# Antibody mutations against a Burkholderiales HIT domain-containing protein

The target, a HIT domain-containing protein from Burkholderiales or possibly one domain of it: MHMHIVPRYYVQSTEDHEFLRADGEGGVDYAPLIVNASPFTSPEAAADAVQDHCGGQGVVFRCYELEGS

The starting Fv, with heavy (HC) and light (LC) chains each numbered sequentially: VH: QVQLVQSGAEVKKPGASVKVSCKASGYTSTDDKMHWVRQAPGQGLEWMGRINPRKGDIKYAPRLQDRVTMTRDTSTSTVYMELSSLRSEDTAVYYCARGDTDTYEQYWGQGTTVTVSS VL: DVVMTQSPLSLPVTLGQPASISCKSSQSLRGDFGITYLHWFQQRPGQSPRRLIYKASNRDSGVPDRFSGSGSGTDFTLKISRVEAEDVGVYYCMQSAHYPFTFGQGTRLEIK

Backbone model:
């Protein structure tokens, strides 16, 4: 197994400034801190989530994280 | 340590209502949802609904939504499930359950037996 | 509603031998973030249910490593590598991908 840096995408609502996270169910919840947010693995999925969960009022942050292959 | 303690067993007649309480003790996140699940004698598990104690939003199982009401009292860390217009088919053990988002652990109450008989 | 179908419904097993329980859903349980919302519960005789596995393959804290979950989409499996006497009870799969949440009908594990 080799560690490598991969992009991860986080969504923040511009309305209340909370981040999207998995709700432990099949839905979406919100967290005030990015450390508690859930990552999307593609920018397209993150952009869809802005439309679906933020009504278009959100921003996507790209972060780079270590992952083993 | 987190513990969920439910109110005691109840015997009710058809047409009555029952209100079961579930009190959380120990440290718990207010963001975790509280679920209600029931189990009729000798049967499997049926999800009844859940309440988000922080945001106050609720989801009910459609089969029960006309008869079930879930409420909360944040000052006592207690949630309630009320089932109205009771029928004999509502005889079951009623459980509350929640997860801890910080540890990903799940906790269940001890169960409350509700018996509906004429 | 999503139908969760378990097999077998009755599972007699010899102590120390492996056990395997299948769960099939009528719809995909893959939700947002690529997460699979399939969970496994154990209910020992006379006790409340206990979650063993969440999100298809993650063991809850305190669950022995002889329990493992696998699968994706609509087909899932719970395995016990070596059955112990304390494993007697009913096992349920449950989905939280679609409202209302639904359970499988249960698999009763017994020592023969």
């Amino acid at each position: 197994m080799h560690m490598h840096i991969v992009p991860r995408y986080y969504v923040q609502s511009t309305e209340d400034h909370e981040f999207l996270r998995a709700d432990g169910e099949g839905g979406v919840d919100y967290a005030p801190l990015i450390v508690n947010a859930s990552p999307f693995t593609s920018p397209e999925a993150a952009a869809d989530a802005v439309q679906d969960h933020c009504g278009g009022q959100g921003v996507v942050f790209r972060c780079y994280e270590l992952e083993g292959s | 340590q987190v513990q969920l303690v439910q109110s005691g067993a109840e015997v009710k007649k058809p047409g009555a209502s029952v209100k079961v309480s579930c009190k959380a003790s120990g440290y718990t996140s207010t963001d975790d949802k509280m679920h209600w699940v029931r189990q009729a004698p000798g049967q499997g598990l049926e999800w009844m609904g859940r309440i988000n104690p922080r945001k106050g939003d609720i989801k009910y199982a459609p089969r029960l939504q006309d008869r079930v009401t879930m409420t909360r009292d944040t000052s006592t860390s207690t949630v309630y499930m009320e089932l109205s217009s009771l029928r004999s088919e509502d005889t079951a053990v009623y459980y509350c359950a929640r997860g801890d988002t910080d540890t990903y652990e799940q906790y269940w109450g001890q169960g409350t037996t509700v018996t509906v008989s004429s | 509603d999503v139908v969760m179908t378990q097999s077998p419904l009755s599972l007699p097993v010899t102590l120390g031998q492996p056990a395997s329980i299948s769960c099939k859903s009528s719809q995909s349980l893959r939700g947002d973030f690529g997460i699979t919302y399939l969970h496994w519960f154990q209910q020992r005789p006379g006790q409340s249910p206990r979650r063993l596995i969440y999100k298809a393959s993650n063991r809850d804290s305190g669950v022995p490593d002889r329990f493992s979950g696998s699968g994706s989409g609509t087909d899932f499996t719970l395995k016990i590598s070596r059955v112990e006497a304390e494993d007697v009870g009913v096992y349920y799969c449950m989905q939280s991908a679609h409202y209302p949440f639904t359970f499988g009908q249960g698999t009763r594990l017994e020592i023969k």

All structures and binding effects described here are predicted by computation, not measured.

## Design 1: HC N52K, LC Y37S

HC Asn52 has no stable target contact, while LC Tyr37 lies against target Gly24, Glu25 and Gly26 and hydrogen-bonds to the Glu25 backbone. Predicted binding is essentially unchanged, and the starting Fv remains the working design. The variant cannot be placed reliably, so why it tolerates losing the ring is unclear.

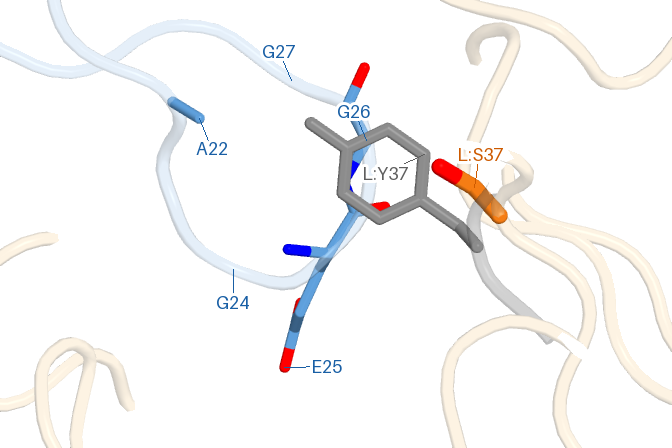
LC Y37S, with the old side chain gray, the new one orange, and target Ala22 and Gly24 to Gly27 blue. The close-ups each come from a single predicted structure, whose polar contacts are dashed; the text counts only contacts that most of the models share.

## Design 2: HC K33D, HC K55S, LC Y99V

HC Lys33 grazes target Asp23, Glu25 and Asp29, HC Lys55 forms a salt bridge with that Asp29, and LC Tyr99 brushes target Glu25. The design comes out behind in the prediction and is dropped. Its pose is uncertain, but removing two positive charges and adding a negative one probably suits this acidic patch poorly.

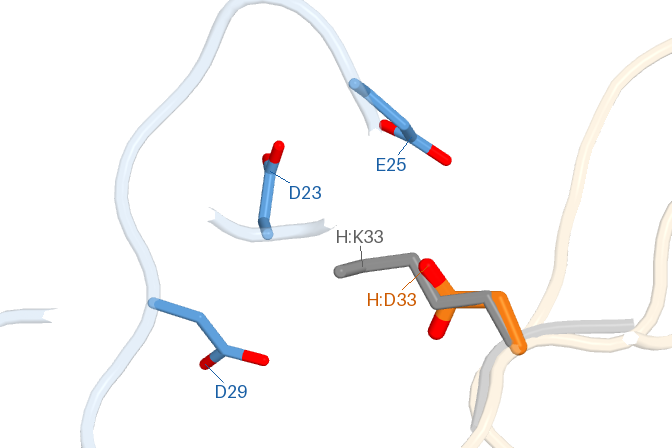
HC K33D, overlaid on the earlier pose, with target Asp23, Glu25 and Asp29.

## Design 3: HC D31G, LC F33M

HC Asp31 makes a salt bridge with target Arg21, and LC Phe33 nestles against target Leu20, Arg21, Ala22, Ser38 and Phe40. Predicted binding is weaker, and no dependable pose emerges. Glycine cannot keep the charge pair, and flexible methionine may cover the patch less well than a flat ring; either could be responsible.

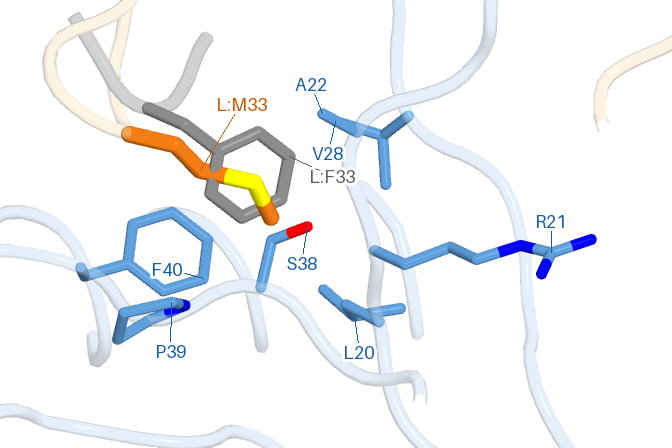
LC F33M with target Leu20 to Ala22, Val28 and Ser38 to Phe40.

## Design 4: HC K55L, LC Y37S

Leucine replaces the HC lysine that pairs with target Asp29, and serine replaces the LC tyrosine covering target Gly24 to Gly26. The predicted effect is negative. The new contacts are uncertain, but since LC Y37S is tolerated alongside HC N52K, suspicion falls on placing a nonpolar leucine near the target carboxylate.

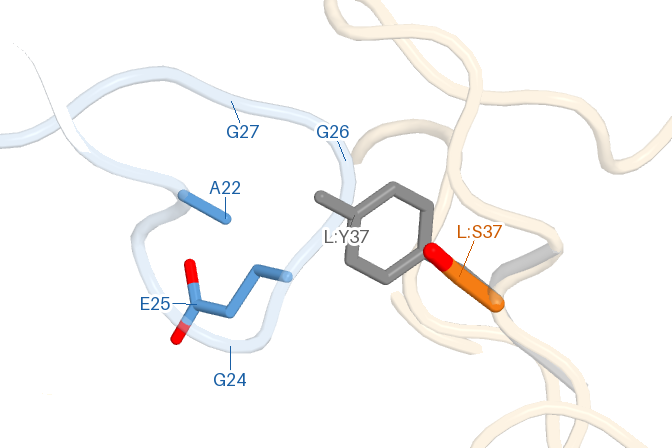
LC Y37S, overlaid on the earlier pose, with target Ala22 and Gly24 to Gly27.

## Design 5: HC K55T, LC Y37E

HC Lys55, the partner of target Asp29, becomes threonine, while LC Tyr37, bonded to the target Glu25 backbone, becomes glutamate. This pair is predicted to bind worse. Without a trustworthy pose, the loss of both polar contacts is only a tentative explanation.

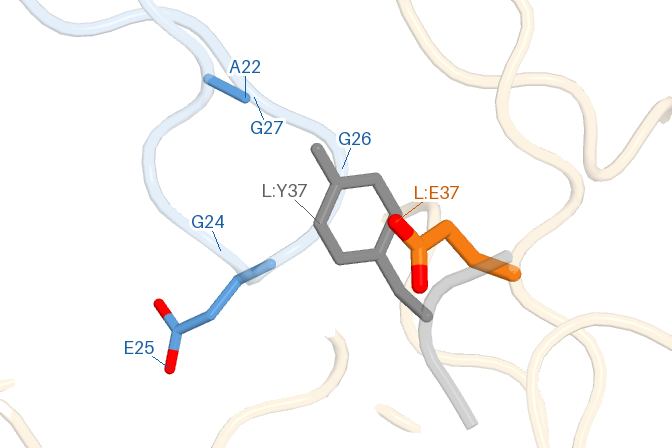
LC Y37E beside target Ala22 and Gly24 to Gly27.

## Design 6: HC K33Y, HC R54K, LC R30V

HC Lys33 lightly touches target Asp23, Glu25 and Asp29, HC Arg54 skims target Glu18 and Tyr30, and LC Arg30 has no lasting contact. In the prediction, the variant falls behind the working design. Its placement is unresolved, though shedding two positive charges may reduce attraction to the acidic surface.

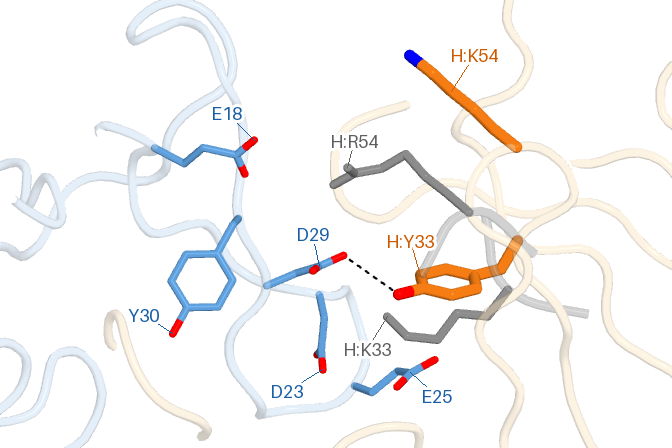
HC K33Y and HC R54K with target Glu18, Asp23, Glu25, Asp29 and Tyr30.

## Design 7: LC Y37K, LC F101Y

Both original rings meet the same target loop, LC Tyr37 along Gly24 to Gly26 and LC Phe101 at Glu25. Predicted binding weakens. No reliable structure shows why, although changing two neighbors of target Glu25 at once could disturb how the loop sits.

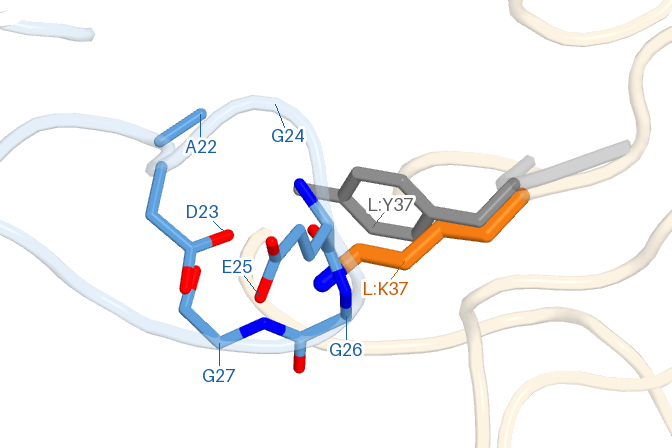
LC Y37K, overlaid on the earlier pose, with target Ala22 to Gly27.

## Design 8: HC K33W, LC F33W, LC A97K

HC Lys33 borders the target's acidic residues, LC Phe33 covers the patch around target Leu20 and Phe40, and LC Ala97 just reaches target Gly26. The combination is predicted to bind worse, leaving the starting Fv as the working design. All three side chains grow, so crowding is plausible, but the pose is too uncertain to locate a clash.

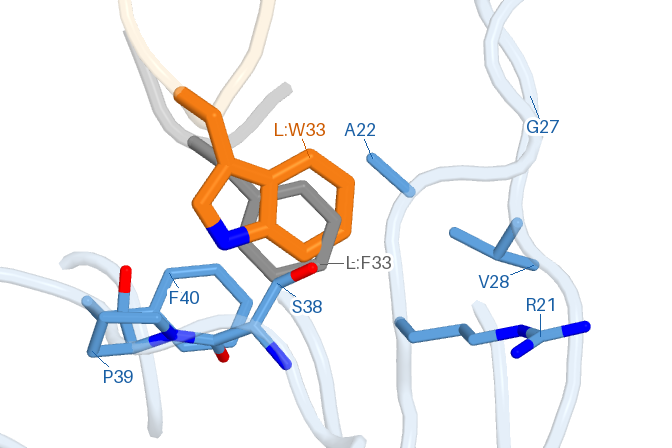
LC F33W with target Arg21, Ala22, Gly27, Val28 and Ser38 to Phe40.

## Design 9: HC K55N, LC D32A, LC Y37E

HC Lys55 pairs with target Asp29, LC Asp32 rests on target Val28, and LC Tyr37 spans target Gly24 to Gly26. This design comes out ahead in the prediction and becomes the working design.

The pose shifts. HC Asn55 has no stable contact, LC Glu37 sits against target Gly24, and LC Ala32 meets target Gly27 while forming a backbone-to-backbone hydrogen bond with target Gly26. HC Lys33 and LC Ser96 gain hydrogen bonds to the target backbone at Asp23 and Gly24, respectively. Glycines leave the backbone accessible, and a small, neutral alanine may help the antibody reach it. LC Y37E also appears in the weaker design 5, so the gain seems to depend on its companions, neither of which is tested alone.

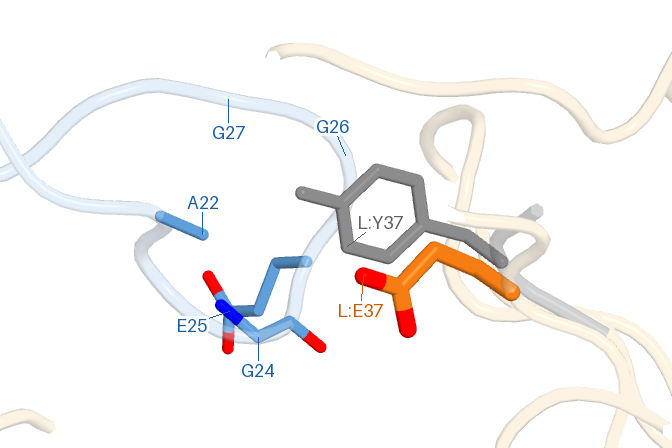
LC Y37E with target Ala22 and the loop residues Gly24 to Gly27.

## Design 10: HC T101L, LC A56V, LC F101L

HC Thr101, in CDR-H3, grazes target Arg21; LC Ala56 has no persistent contact; and LC Phe101 leans on target Glu25. The predicted effect is positive, and all three mutations carry forward.

HC Leu101 only brushes target Gly24, and neither new LC residue holds a contact, but HC Arg50 now packs against target Glu25. Removing the LC ring may let that oppositely charged pair settle together, though the individual contributions cannot be separated.

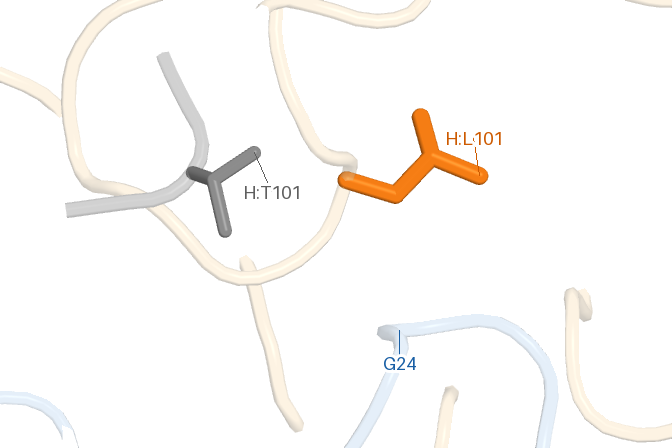
HC T101L near target Gly24, with the old binder overlaid on the new pose.

## Design 11: HC D100E, HC L101T, LC F33W

HC Asp100 makes no consistent contact, HC Leu101 skims target Gly24, and LC Phe33 lies across target Leu20 to Ala22, Val28 and Ser38 to Phe40. Predicted binding is far weaker, with no dependable pose. Both designs containing LC F33W lose ground, suggesting that the larger ring fits poorly, although losing the HC leucine may also matter.

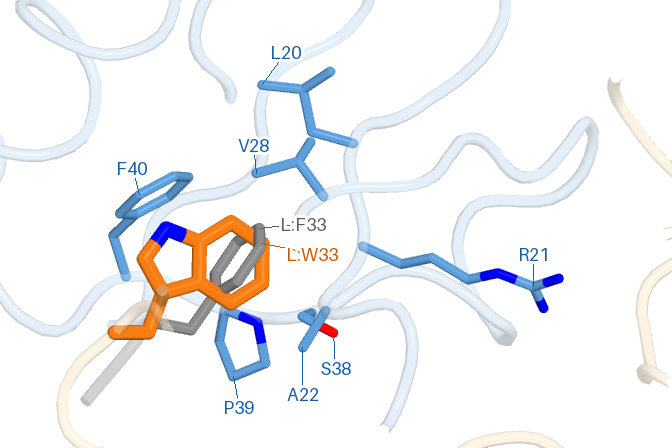
LC F33W with target Leu20 to Ala22, Val28 and Ser38 to Phe40.

## Design 12: HC R50S, HC N52G, LC F33P

HC Arg50 forms a salt bridge with target Glu25, HC Asn52 lightly touches target Asp29, and LC Phe33 fills the patch between target Leu20 and Phe40. The variant is predicted to bind much worse. Its contacts cannot be assigned, but it probably loses two anchors: serine lacks arginine's reach and charge, and proline removes the aromatic face while constraining CDR-L1.

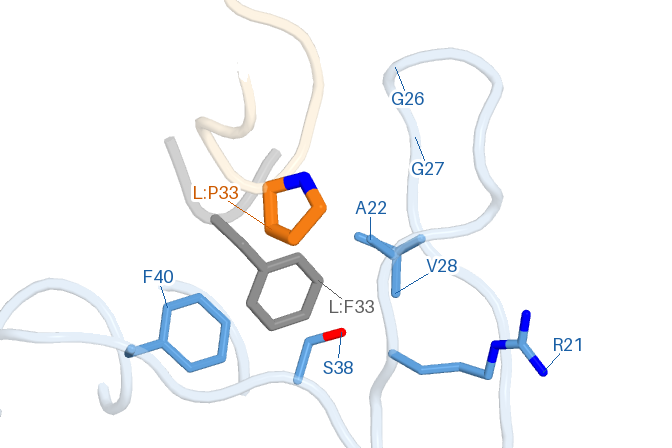
LC F33P, overlaid on the earlier pose, with target Arg21, Ala22, Gly26 to Val28, Ser38 and Phe40.

## Design 13: HC Y104I, LC G34D

Neither HC Tyr104 in CDR-H3 nor LC Gly34 in CDR-L1 maintains contact with the target. Predicted binding is stronger, and both mutations join the working design. The new residues make no stable contacts either, so contacts do not explain the gain; an effect on loop shape is possible.

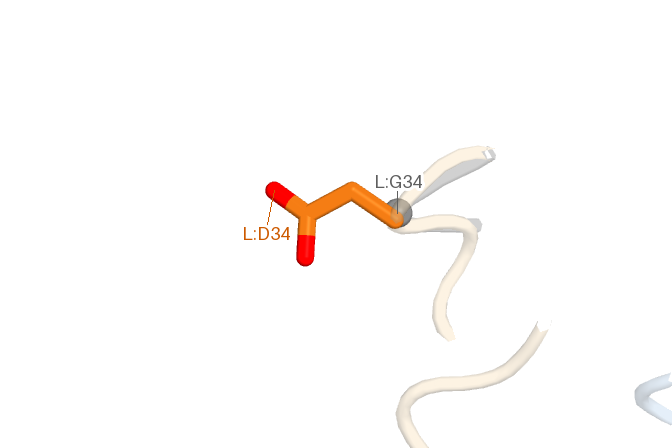
LC G34D, with no target residue near enough to be drawn.

## Design 14: LC E37Q, LC A97L

LC Glu37 rests against target Gly24, and LC Ala97 grazes target Glu25 and Gly26. The pair comes out far behind in the prediction. Both replacements press on target Gly26, while the HC Lys33 salt bridge and LC Tyr99 packing with target Glu25 disappear, along with the LC Ser96 hydrogen bond to target Gly24. The new packing may nudge the target loop away from its other partners.

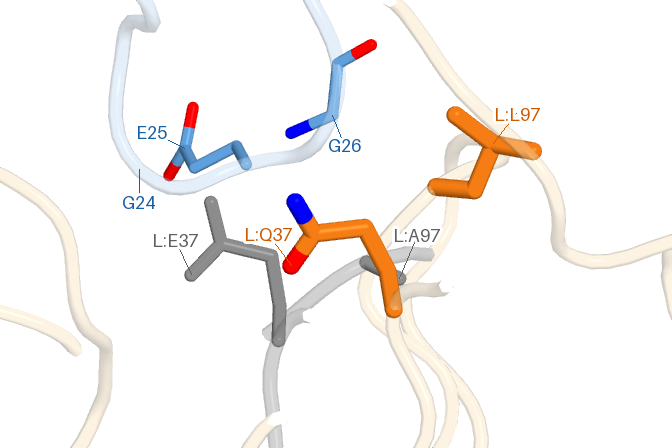
LC E37Q and LC A97L with target Gly24, Glu25 and Gly26.

## Design 15: HC G99N, LC L29V

HC Gly99 in CDR-H3 and LC Leu29 in CDR-L1 both lack a lasting target contact. This variant is predicted to bind better and becomes the working design.

Neither replacement engages the target steadily. However, HC His35 gains a hydrogen bond to target Glu25 and LC Ser96 a backbone-to-backbone bond with target Gly26, while HC Lys33 loses its bond to the target Asp23 backbone. The benefit is likely indirect, through a small adjustment of the binding loops.

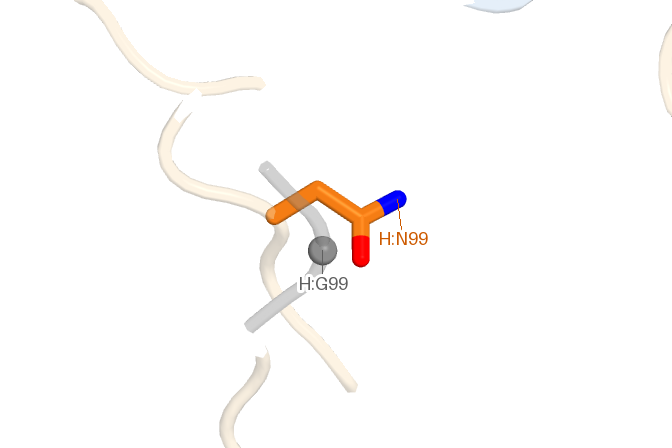
HC G99N, with no target residue within drawing distance.

## Design 16: HC L101Y, LC S96Y

In the working design, HC Leu101 now lies against target Arg21 and Asp23, and LC Ser96 hydrogen-bonds to the target backbone at Gly24 and Gly26. The predicted effect is strongly negative.

HC Tyr101 keeps the packing and adds a hydrogen bond to target Asp29, and HC Lys33 regains its bond to target Asp23. LC Tyr96, however, leans on target Glu25 and makes neither of serine's bonds. That loss is the likelier cause, though the mutations are not tested separately.

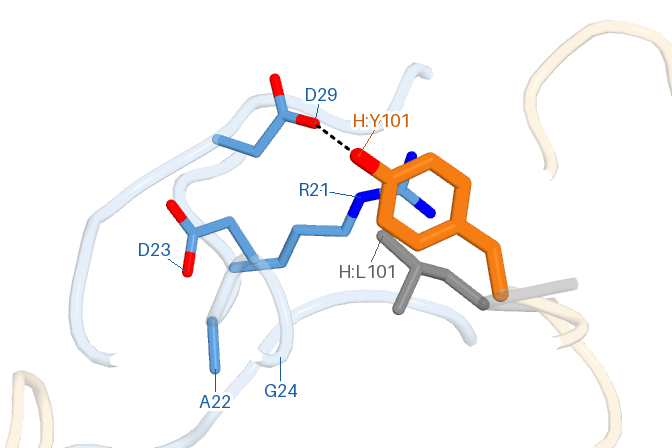
HC L101Y with target Arg21 to Gly24 and Asp29.

## Design 17: HC L101T, LC G31S

HC Leu101 covers target Arg21 and Asp23, while LC Gly31 just reaches target Gly26. Predicted binding is much weaker, and neither mutation is kept.

LC Ser31 sits against target Gly26, but HC Thr101 holds no contact. Also lost are the HC Asp102 salt bridge with target Arg21, the LC Ala32 backbone bond with target Gly26, and LC Phe33 packing against target Pro39. Threonine may be too short to replace leucine, consistent with designs 10 and 11, and the serine may displace its CDR-L1 neighbors.

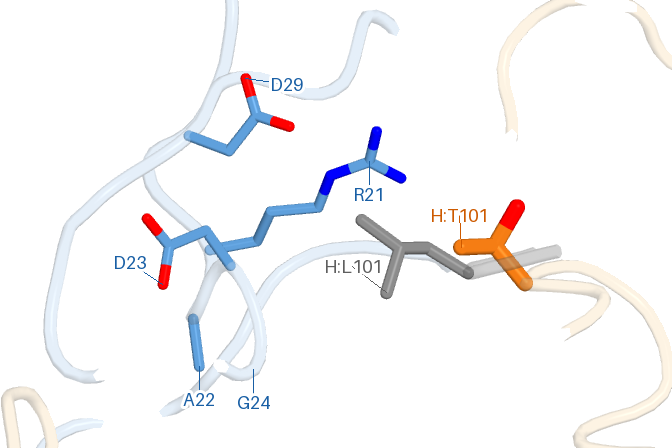
HC L101T with target Arg21 to Gly24 and Asp29.

## The final design and what the target favors

Design 15 is the best overall and is predicted to bind far better than the starting Fv, with a confidently modelled interface. It carries HC K55N, G99N, T101L and Y104I, together with LC L29V, D32A, G34D, Y37E, A56V and F101L.

Its sequence: VH: QVQLVQSGAEVKKPGASVKVSCKASGYTSTDDKMHWVRQAPGQGLEWMGRINPRNGDIKYAPRLQDRVTMTRDTSTSTVYMELSSLRSEDTAVYYCARNDLDTIEQYWGQGTTVTVSS VL: DVVMTQSPLSLPVTLGQPASISCKSSQSVRGAFDITELHWFQQRPGQSPRRLIYKVSNRDSGVPDRFSGSGSGTDFTLKISRVEAEDVGVYYCMQSAHYPLTFGQGTRLEIK

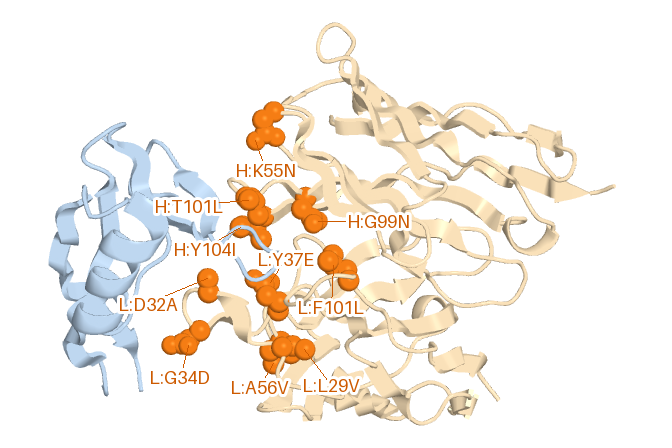
The final complex, with the target pale blue, the binder pale orange, and side chains that differ from the start as orange spheres.

The predictions favor a binder that grips the target's Asp23 to Gly27 loop by both charge and backbone. Target Glu25 is best surrounded by positive side chains, HC Lys33 and Arg50, and hydrogen-bond partners, HC His35 and LC Tyr99. The flanking target glycines suit small residues that can approach their backbone, LC Ala32 and Ser96, with LC Glu37 resting on target Gly24.

Beside that loop, the predictions favor phenylalanine at LC 33, lying across target Leu20 to Ala22 and Ser38 to Phe40. Target Arg21 is served by nonpolar packing from HC Leu101 and a negative charge from HC Asp102. The starting salt bridge to target Asp29 appears dispensable in the shifted pose.

The predictions disfavor designs that remove positive charge around target Glu25, replace LC Phe33, return HC Leu101 to threonine, or enlarge LC Gly31, Ser96 or Ala97. Because every mutation is tested in combination, these preferences are inferences. Changes to loop residues outside direct contact can improve predicted binding, whereas added packing fares poorly when it costs hydrogen bonds to the target loop's backbone.